Engineer: The target is L-dopachrome isomerase from Protostomia: MPHFRLETNVSKSKVTPEILKKISAAVAKTLGKPESYVVVTIVPDQLMHWDGDDKPCGTATLMSIGSLGVEQNKKHAAVLYPLLKKELGIPDDRLYITFSDQSSSNVGYSGTTFQTILG

The starting minibinder is: SSEELEEELEILKAILEQMEEEYERILKRYKKVDDPSIKRILADMLRHIKAQMRDVEEEIRALAEAVAAASQ

Modelled complex:
């Protein structure tokens, strides 16, 4: 049920299915969630402004039902920032990652909510 | 470095423990639910978490061997 969404000025030509798979695996692992329920979205080629230049940058959201918190988010960041820098060339000081913790009642799946599914 | 390897090993052990807790919570829910469609979703989750736990367990074993080799 996690969703990782990145908006970036990085070119679409640099975003490959292999990169999405790497991000999906890293997200599942650091959250301790089943990877088959992870969705990764990368929105490339965005017109963005950060400190007056067009160097690689991005803004991302990691949404999850639990597995987020003060110490856990530091661990997630320690996994995600190096990966995005290596694969997409986004410097870690030009990327915001928002951690969005959702109750199971706020996430729908299969015609119902995860509150109904998970109890 | 050896310190970096040991830190990564502790992180992996914490991840595995978190997965085990999630597996047990979903298993308890699976046993209580009667709705067949919800049971199938829970069974699918259990199957995927179990497979991922095996992968993390193997990574832990490989890294522990690397740490031991570095320590002679």
């Amino acid at each position: 049920m996690p969703h990782f969404r990145l908006e970036t000025n990085v070119s679409k030509s640099k975003v490959t299915p292999e990169i999405l798979k790497k991000i999906s695996a890293a997200v599942a692992k650091t959250l301790g969630k089943p990877e088959s329920y992870v969705v990764v979205t990368i929105v490339p080629d965005q017109l963005m402004h950060w400190d007056g230049d067009d160097k690689p940058c991005g803004t991302a959201t990691l949404m999850s039902i639990g597995s987020l918190g003060v110490e856990q988010n530091k661990k997630h960041a320690a996994v995600l920032y190096p990966l995005l820098k290596k694969e997409l060339g986004i410097p870690d000081d030009r990327l915001y990652i928002t951690f969005s913790d959702q109750s199971s009642s706020n996430v729908g799946y299969s015609g119902t909510t995860f509150q109904t599914i998970l109890g | 470095s050896s310190e970096e390897l040991e830190e990564e090993l502790e992180i992996l052990k914490a991840i595995l423990e978190q997965m085990e807790e999630e597996y047990e919570r979903i298993l308890k829910r699976y046993k209580k639910v009667d709705d067949p469609s919800i049971k199938r979703i829970l069974a699918d989750m259990l199957r995927h978490i179990k497979a991922q736990m095996r992968d993390v367990e193997e990574e832990i074993r490989a890294l522990a061997e690397a740490v031991a080799a570095a320590s002679q």

Analyst: Every structure and outcome here is computed, with no binding measurements behind it.

Engineer: What does Leu42→Ser/Asp44→Glu do in the binder's second helix?

Analyst: Predicted affinity falls. Leu42 packs against target Ile117 and Asp44 hydrogen-bonds to target Tyr37, but the variant has no reliable pose. Lost hydrophobic contact is a possible cause, though the substitutions cannot be separated.

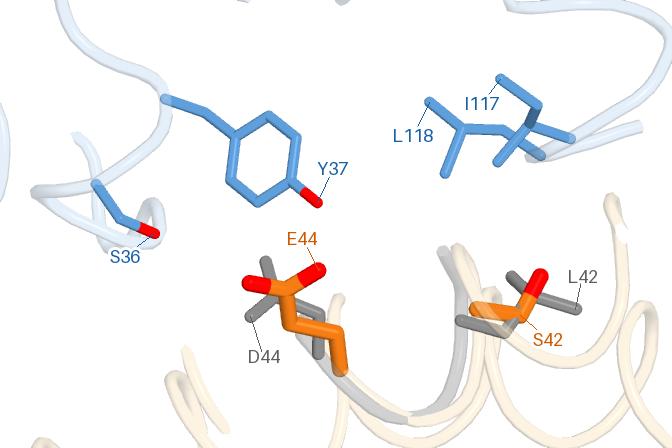
Leu42→Ser/Asp44→Glu near target Tyr37 and Ile117, with old side chains gray, new ones orange and target residues blue. Only one of the repeated predictions is pictured each time, with dashes for its possible hydrogen bonds; the text goes by what most predictions agree on, which may be fewer bonds.

Engineer: And Met45→Asp/His48→Gly, in the same helix?

Analyst: The pair is predicted to be damaging. Met45 nestles against target Tyr37, Phe114 and Leu118, while His48 hydrogen-bonds to target Ser36. The new pose is uncertain, but burying a charge is generally costly, and glycine destabilizes helices.

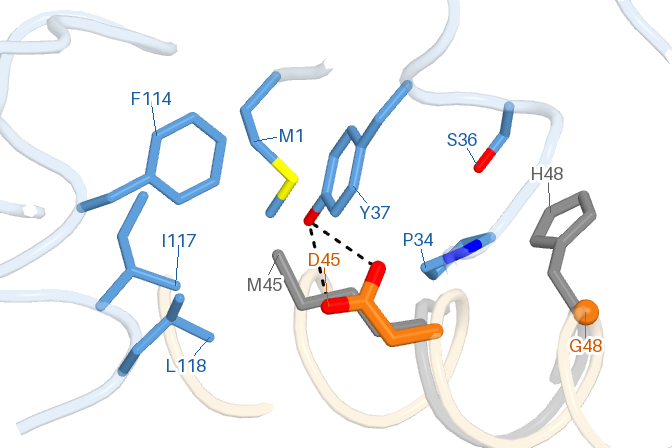
Met45→Asp/His48→Gly near target Ser36, Tyr37, Phe114 and Leu118.

Engineer: What about Ile15→Leu/Asp44→Asn, one in each helix?

Analyst: Predicted affinity holds steady, so the starting design remains the current lead. Leu15 keeps isoleucine's contact with target Lys29 and adds Gly32. Asn44 gives up the bond to target Tyr37, suggesting that it is dispensable.

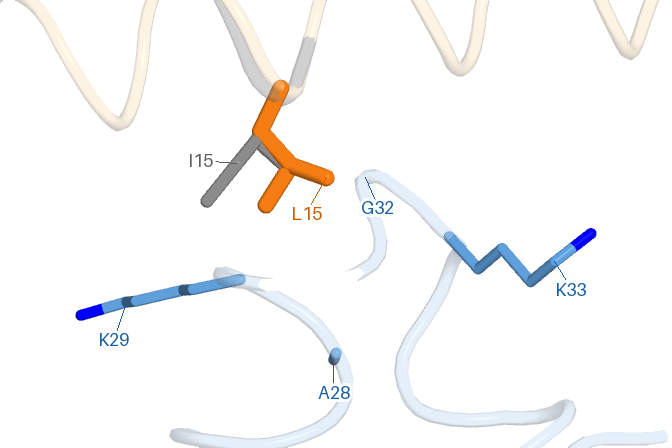
Ile15→Leu near target Lys29 and Gly32, with the old binder overlaid on the new pose.

Engineer: How does Ile38→Phe/Met45→Leu fare?

Analyst: It lowers predicted affinity. Ile38 rests on target Ile117, beside the patch Met45 covers, and the variant cannot be placed with confidence. Both replacements are hydrophobic, so shape may matter here too.

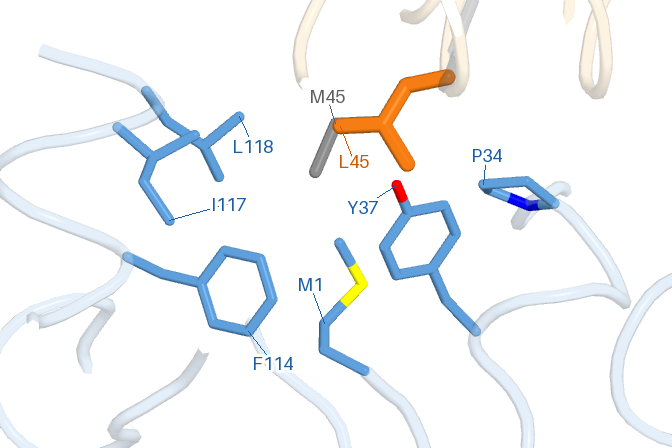
Met45→Leu near target Tyr37, Phe114 and Leu118, with the variant overlaid on the earlier pose.

Engineer: And Glu22→Asp/Asp44→Gly?

Analyst: These are predicted to be tolerated, without gain. Shortening residue 22, in the first helix, breaks its salt bridge to target Lys33, and Gly44 only grazes target Tyr37. Neither original interaction looks essential in this design.

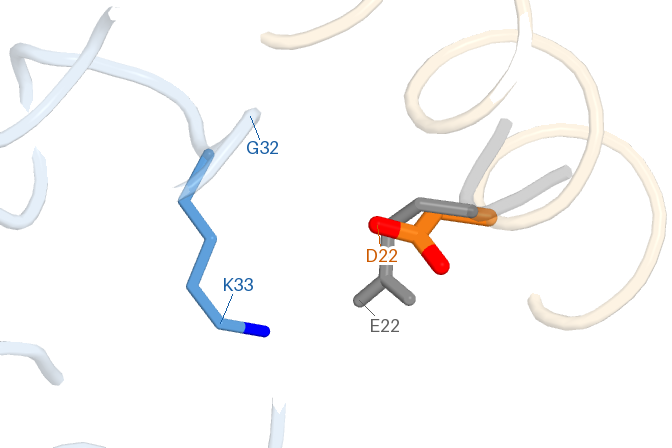
Glu22→Asp near target Gly32 and Lys33.

Engineer: What does Leu42→Gln do alone?

Analyst: Predicted affinity rises, making this the current lead. Where leucine packed against target Ile117, glutamine hydrogen-bonds to its backbone. Binder Arg25 also reaches the backbone of target Leu118 and Gly119, although binder Arg29 loses its bond to Ile117. The target's tail apparently welcomes hydrogen-bond donors.

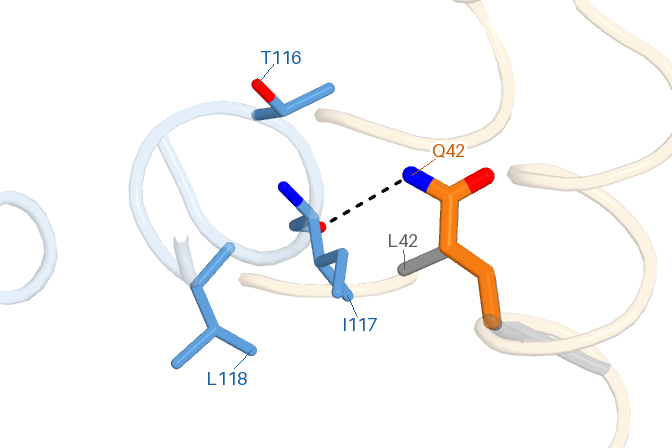
Leu42→Gln beside target Thr116, Ile117 and Leu118.

Engineer: How about Leu12→Arg/Glu22→Asp in the first helix?

Analyst: Predicted affinity is essentially unchanged, and neither is kept. Asp22 retains the salt bridge to target Lys33 this time. Leu12 only skims target Lys29, whereas arginine packs against it but brings like charges together, effects that may cancel.

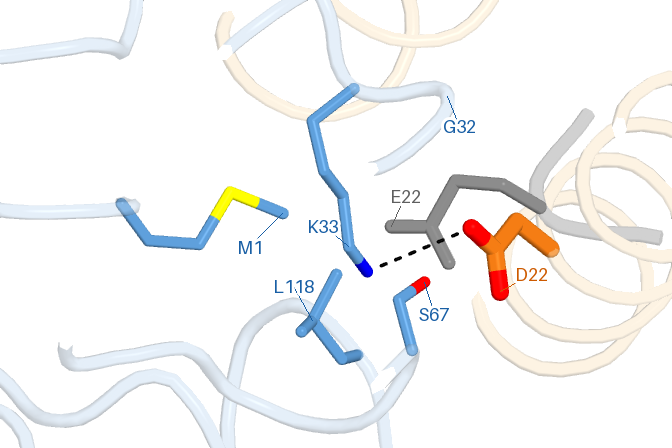
Glu22→Asp near target Gly32, Lys33 and Ser67.

Engineer: And Ile26→Tyr/Ile49→Leu, one in each helix?

Analyst: This round is predicted to be advantageous, and both carry forward. Tyr26 lies against target Leu118, as isoleucine did, while residue 49 loosens its contact with target Pro34. The larger ring may cover the surface better, but the contacts do not clearly explain the gain.

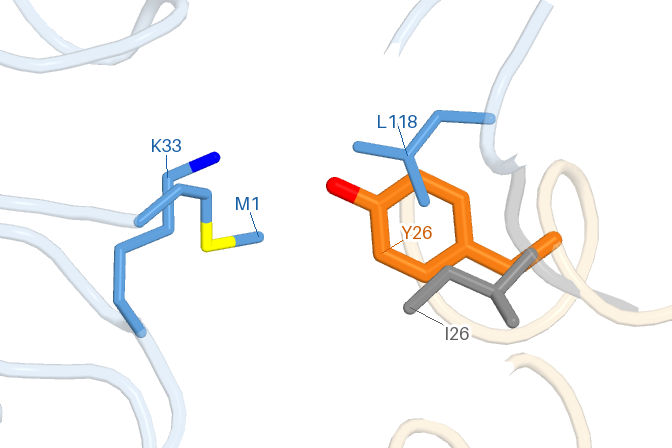
Ile26→Tyr near target Met1, Lys33 and Leu118.

Engineer: What comes of Gln42→Asn/Gln52→Val in the second helix?

Analyst: Predicted affinity falls sharply. Asn42 keeps the backbone bond to target Ile117 but stops packing against it. Gln52 lightly touches target Lys33 through Glu35, whereas Val52 settles on Gly32. Valine's side chain cannot hydrogen-bond and suits helices less well, which may contribute.

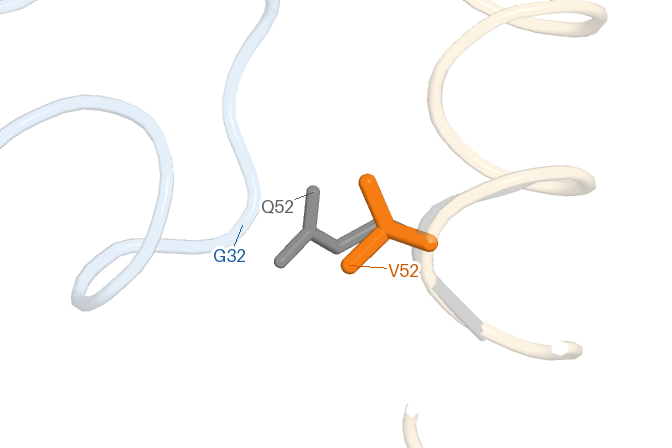
Gln52→Val near target Gly32, with the old binder overlaid on the new pose.

Engineer: And Gln42→Leu/His48→Glu?

Analyst: Predicted affinity rises, and this becomes the current lead. His48 simply leans on target Ser36, while Glu48 hydrogen-bonds to that serine and to the backbone of Glu35 and Ser36, and packs against Pro34. A carboxylate suits the exposed amides at the start of a target helix. That plausibly outweighs Leu42 surrendering the bond to target Ile117, though neither substitution is isolated.

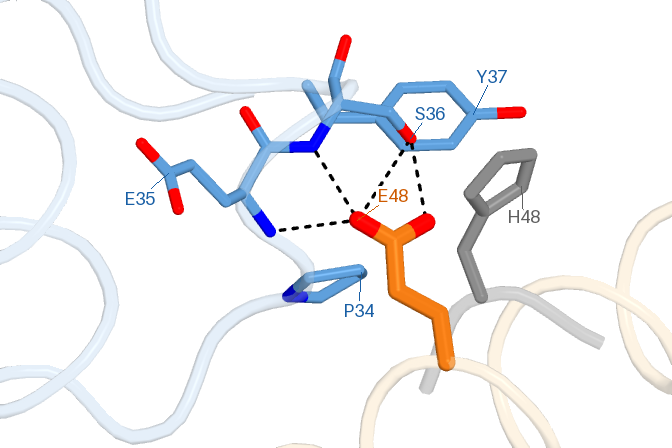
His48→Glu beside target Pro34, Glu35 and Ser36.

Engineer: What about Tyr26→His/Arg29→His in the first helix?

Analyst: They are predicted to be severely damaging. In the current lead, Tyr26 hydrogen-bonds to target Lys33 and covers Pro34 and Leu118, but His26 retains only Leu118. His29 keeps arginine's bond to the target Ile117 backbone but loses the one to Thr116. Both histidines seem to lack reach.

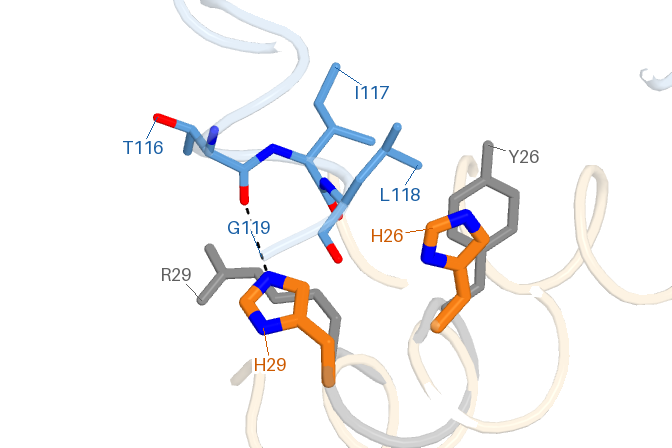
Tyr26→His/Arg29→His near target Thr116 through Gly119, with the old binder overlaid on the new pose.

Engineer: And Leu12→Gln/Ala14→Leu, earlier in that helix?

Analyst: Predicted affinity hardly moves, so the current lead stands. Gln12 turns a glancing contact with target Lys29 into a hydrogen bond, and Leu14 rests on target Lys75 as alanine does. Extra bonds or bulk at this edge seem to add little.

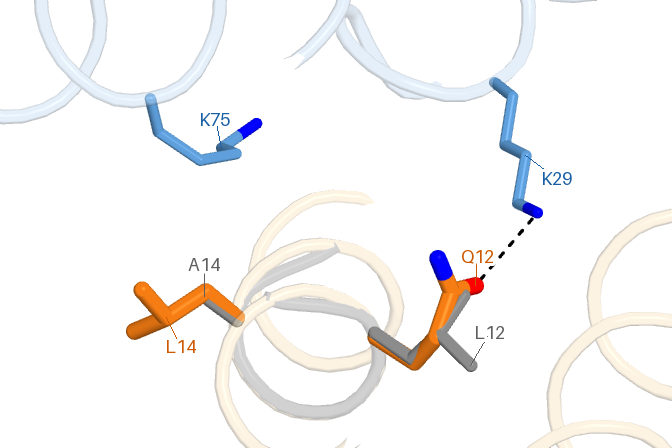
Leu12→Gln/Ala14→Leu beside target Lys29 and Lys75.

Engineer: How does Tyr26→Pro/Glu48→His fare?

Analyst: There is a steep fall in predicted affinity. Pro26 loses target Lys33 and Pro34, scarcely reaches Leu118, and may distort its own helix. His48 still bonds to target Ser36 but lacks glutamate's backbone bonds. Either could contribute.

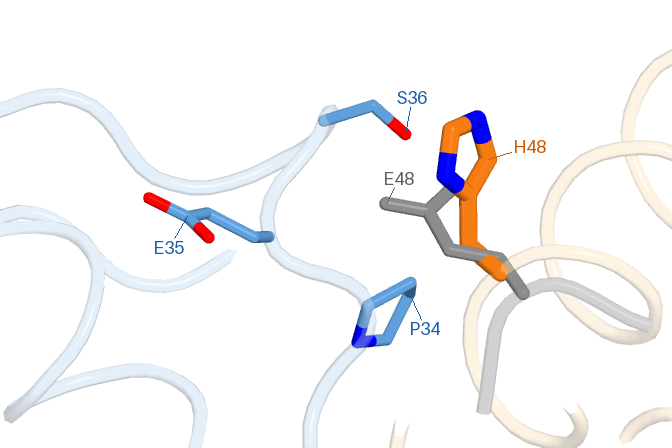
Glu48→His beside target Pro34, Glu35 and Ser36.

Engineer: And Tyr26→His/Leu42→Lys?

Analyst: This is predicted to be heavily damaging, and no dependable pose emerges. It removes tyrosine's broad contact and puts a charge where Leu42 brushes target Ile117 and Leu118. Tyr26 is the common loss in these last large drops, which suggests it matters, although it is never replaced alone.

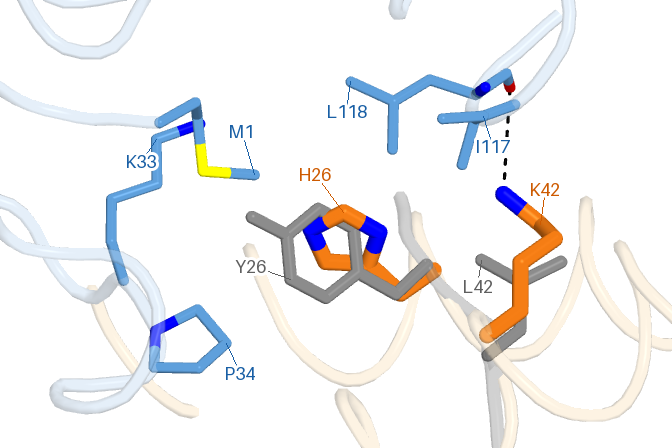
Tyr26→His/Leu42→Lys near target Lys33, Pro34, Ile117 and Leu118.

Engineer: What does Glu22→Gln do alone?

Analyst: Predicted affinity falls. Glutamine keeps the hydrogen bond to target Ser67 but loses the salt bridge to Lys33 and the packing on Gly32. Binder Tyr26 also lets go of target Lys33. The likely problem is that too little replaces these interactions.

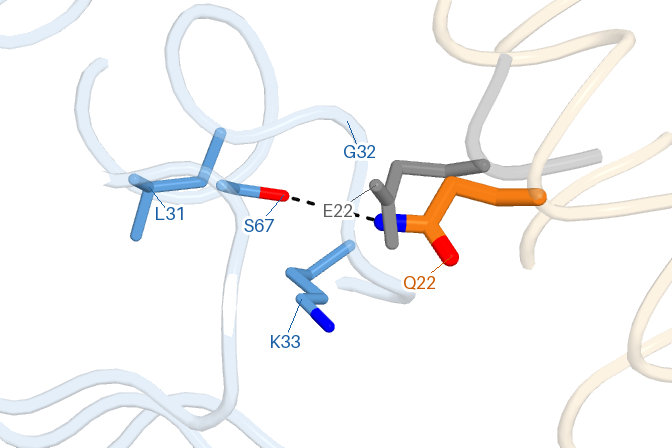
Glu22→Gln near target Gly32, Lys33 and Ser67.

Engineer: And Gln18→Asp/Glu22→Asn, a helical turn apart?

Analyst: Together they are predicted to be advantageous, and both join the current lead. Residue 18 trades a hydrogen bond to target Gln72 for a salt bridge to Lys75. Asn22 gives up target Lys33 but keeps Ser67 and bonds to the backbone of Leu31 and Gly32. The shorter amide may fit that backbone better than glutamine does, though Asp18 could equally supply the gain.

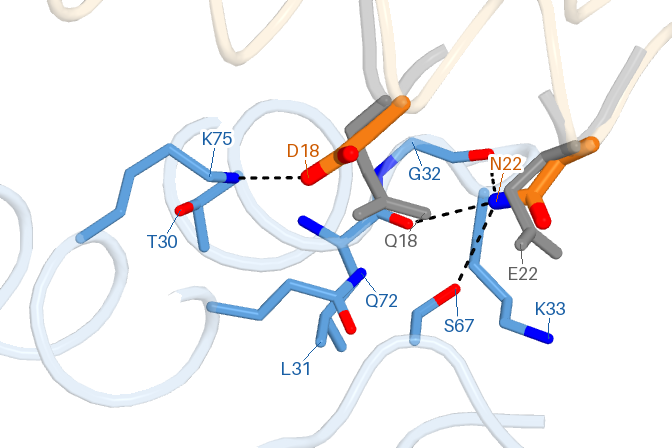
Gln18→Asp/Glu22→Asn near target Leu31, Gly32, Ser67 and Lys75.

Engineer: What about Ile11→Leu/Ile15→Leu in the first helix?

Analyst: Down goes the predicted affinity. Leu11 packs against target Lys75, which isoleucine only grazes, and Leu15 preserves the contacts with target Lys29 and Thr30. These contacts do not account for the loss.

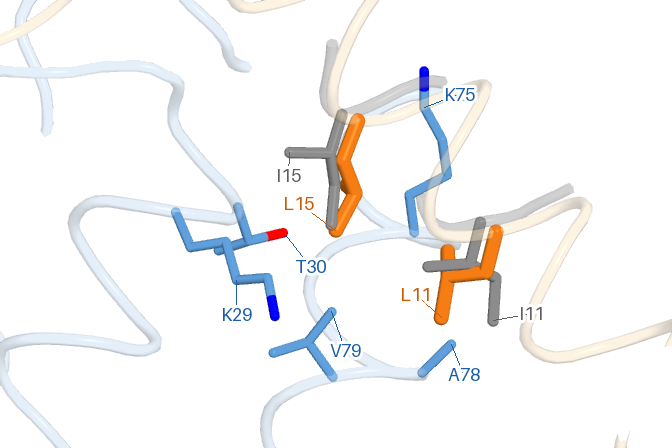
Ile11→Leu/Ile15→Leu near target Lys29, Thr30 and Lys75.

Engineer: And Ile15→Leu/Gln52→Tyr?

Analyst: Predicted affinity falls a long way. Leu15 keeps target Lys29 but loses Thr30. Gln52 hydrogen-bonds to the backbone of target Lys33 and Glu35, whereas Tyr52 lies against Ala28 instead. Those lost bonds are a plausible cause, but Leu15 may share responsibility.

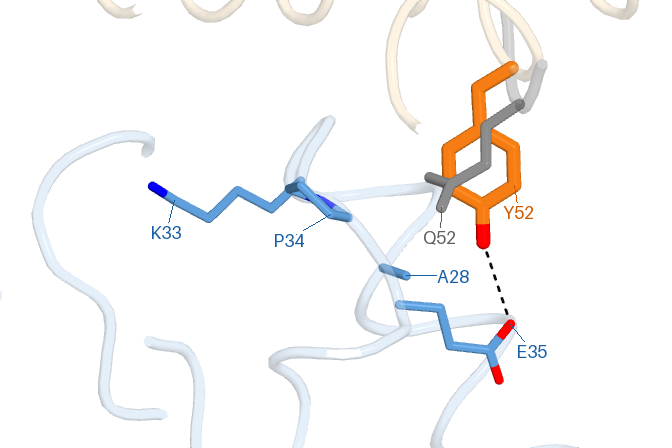
Gln52→Tyr near target Ala28, Lys33 and Glu35.

Engineer: Which design comes out best overall?

Analyst: The one carrying Gln18→Asp/Glu22→Asn/Ile26→Tyr/His48→Glu/Ile49→Leu, with position 42 back at leucine. Its predicted affinity is far above the starting design's, and its interface is modelled with confidence.

Its sequence is: SSEELEEELEILKAILEDMEENYERYLKRYKKVDDPSIKRILADMLRELKAQMRDVEEEIRALAEAVAAASQ

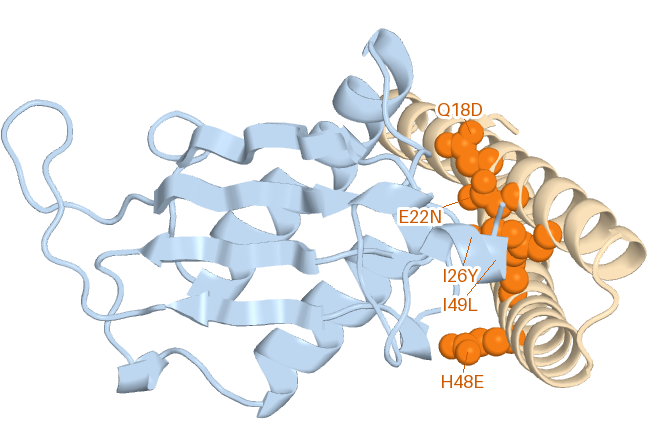
The whole final complex, with the target pale blue, the binder pale orange and side chains that differ from the start as orange spheres.

Engineer: So what does this target want from a binder?

Analyst: The predictions favor hydrophobic cover surrounded by polar side chains that reach the target's backbone, though most evidence comes from paired substitutions. Binder Tyr26 and Met45 cover target Pro34 and Leu118, while binder Ile38 and Ile41 rest on target Ile117. Position 42 accommodates leucine or glutamine.

Around them, the predictions favor a carboxylate at 48 for target Glu35 and Ser36, glutamine at 52 for the Lys33 and Glu35 backbone, and arginine at 29 for the Thr116 and Ile117 backbone. Binder Asn22, bonding to target Leu31 and Gly32, does well alongside Asp18 facing target Lys75. Isoleucine is the safer choice at 15, while positions 12, 14 and 44 appear permissive.

They argue against histidine or proline at 26, aspartate or leucine at 45, valine or tyrosine at 52, and glutamine at 22. Even similar side chains can differ in predicted affinity, so reach and shape deserve as much attention as chemical class.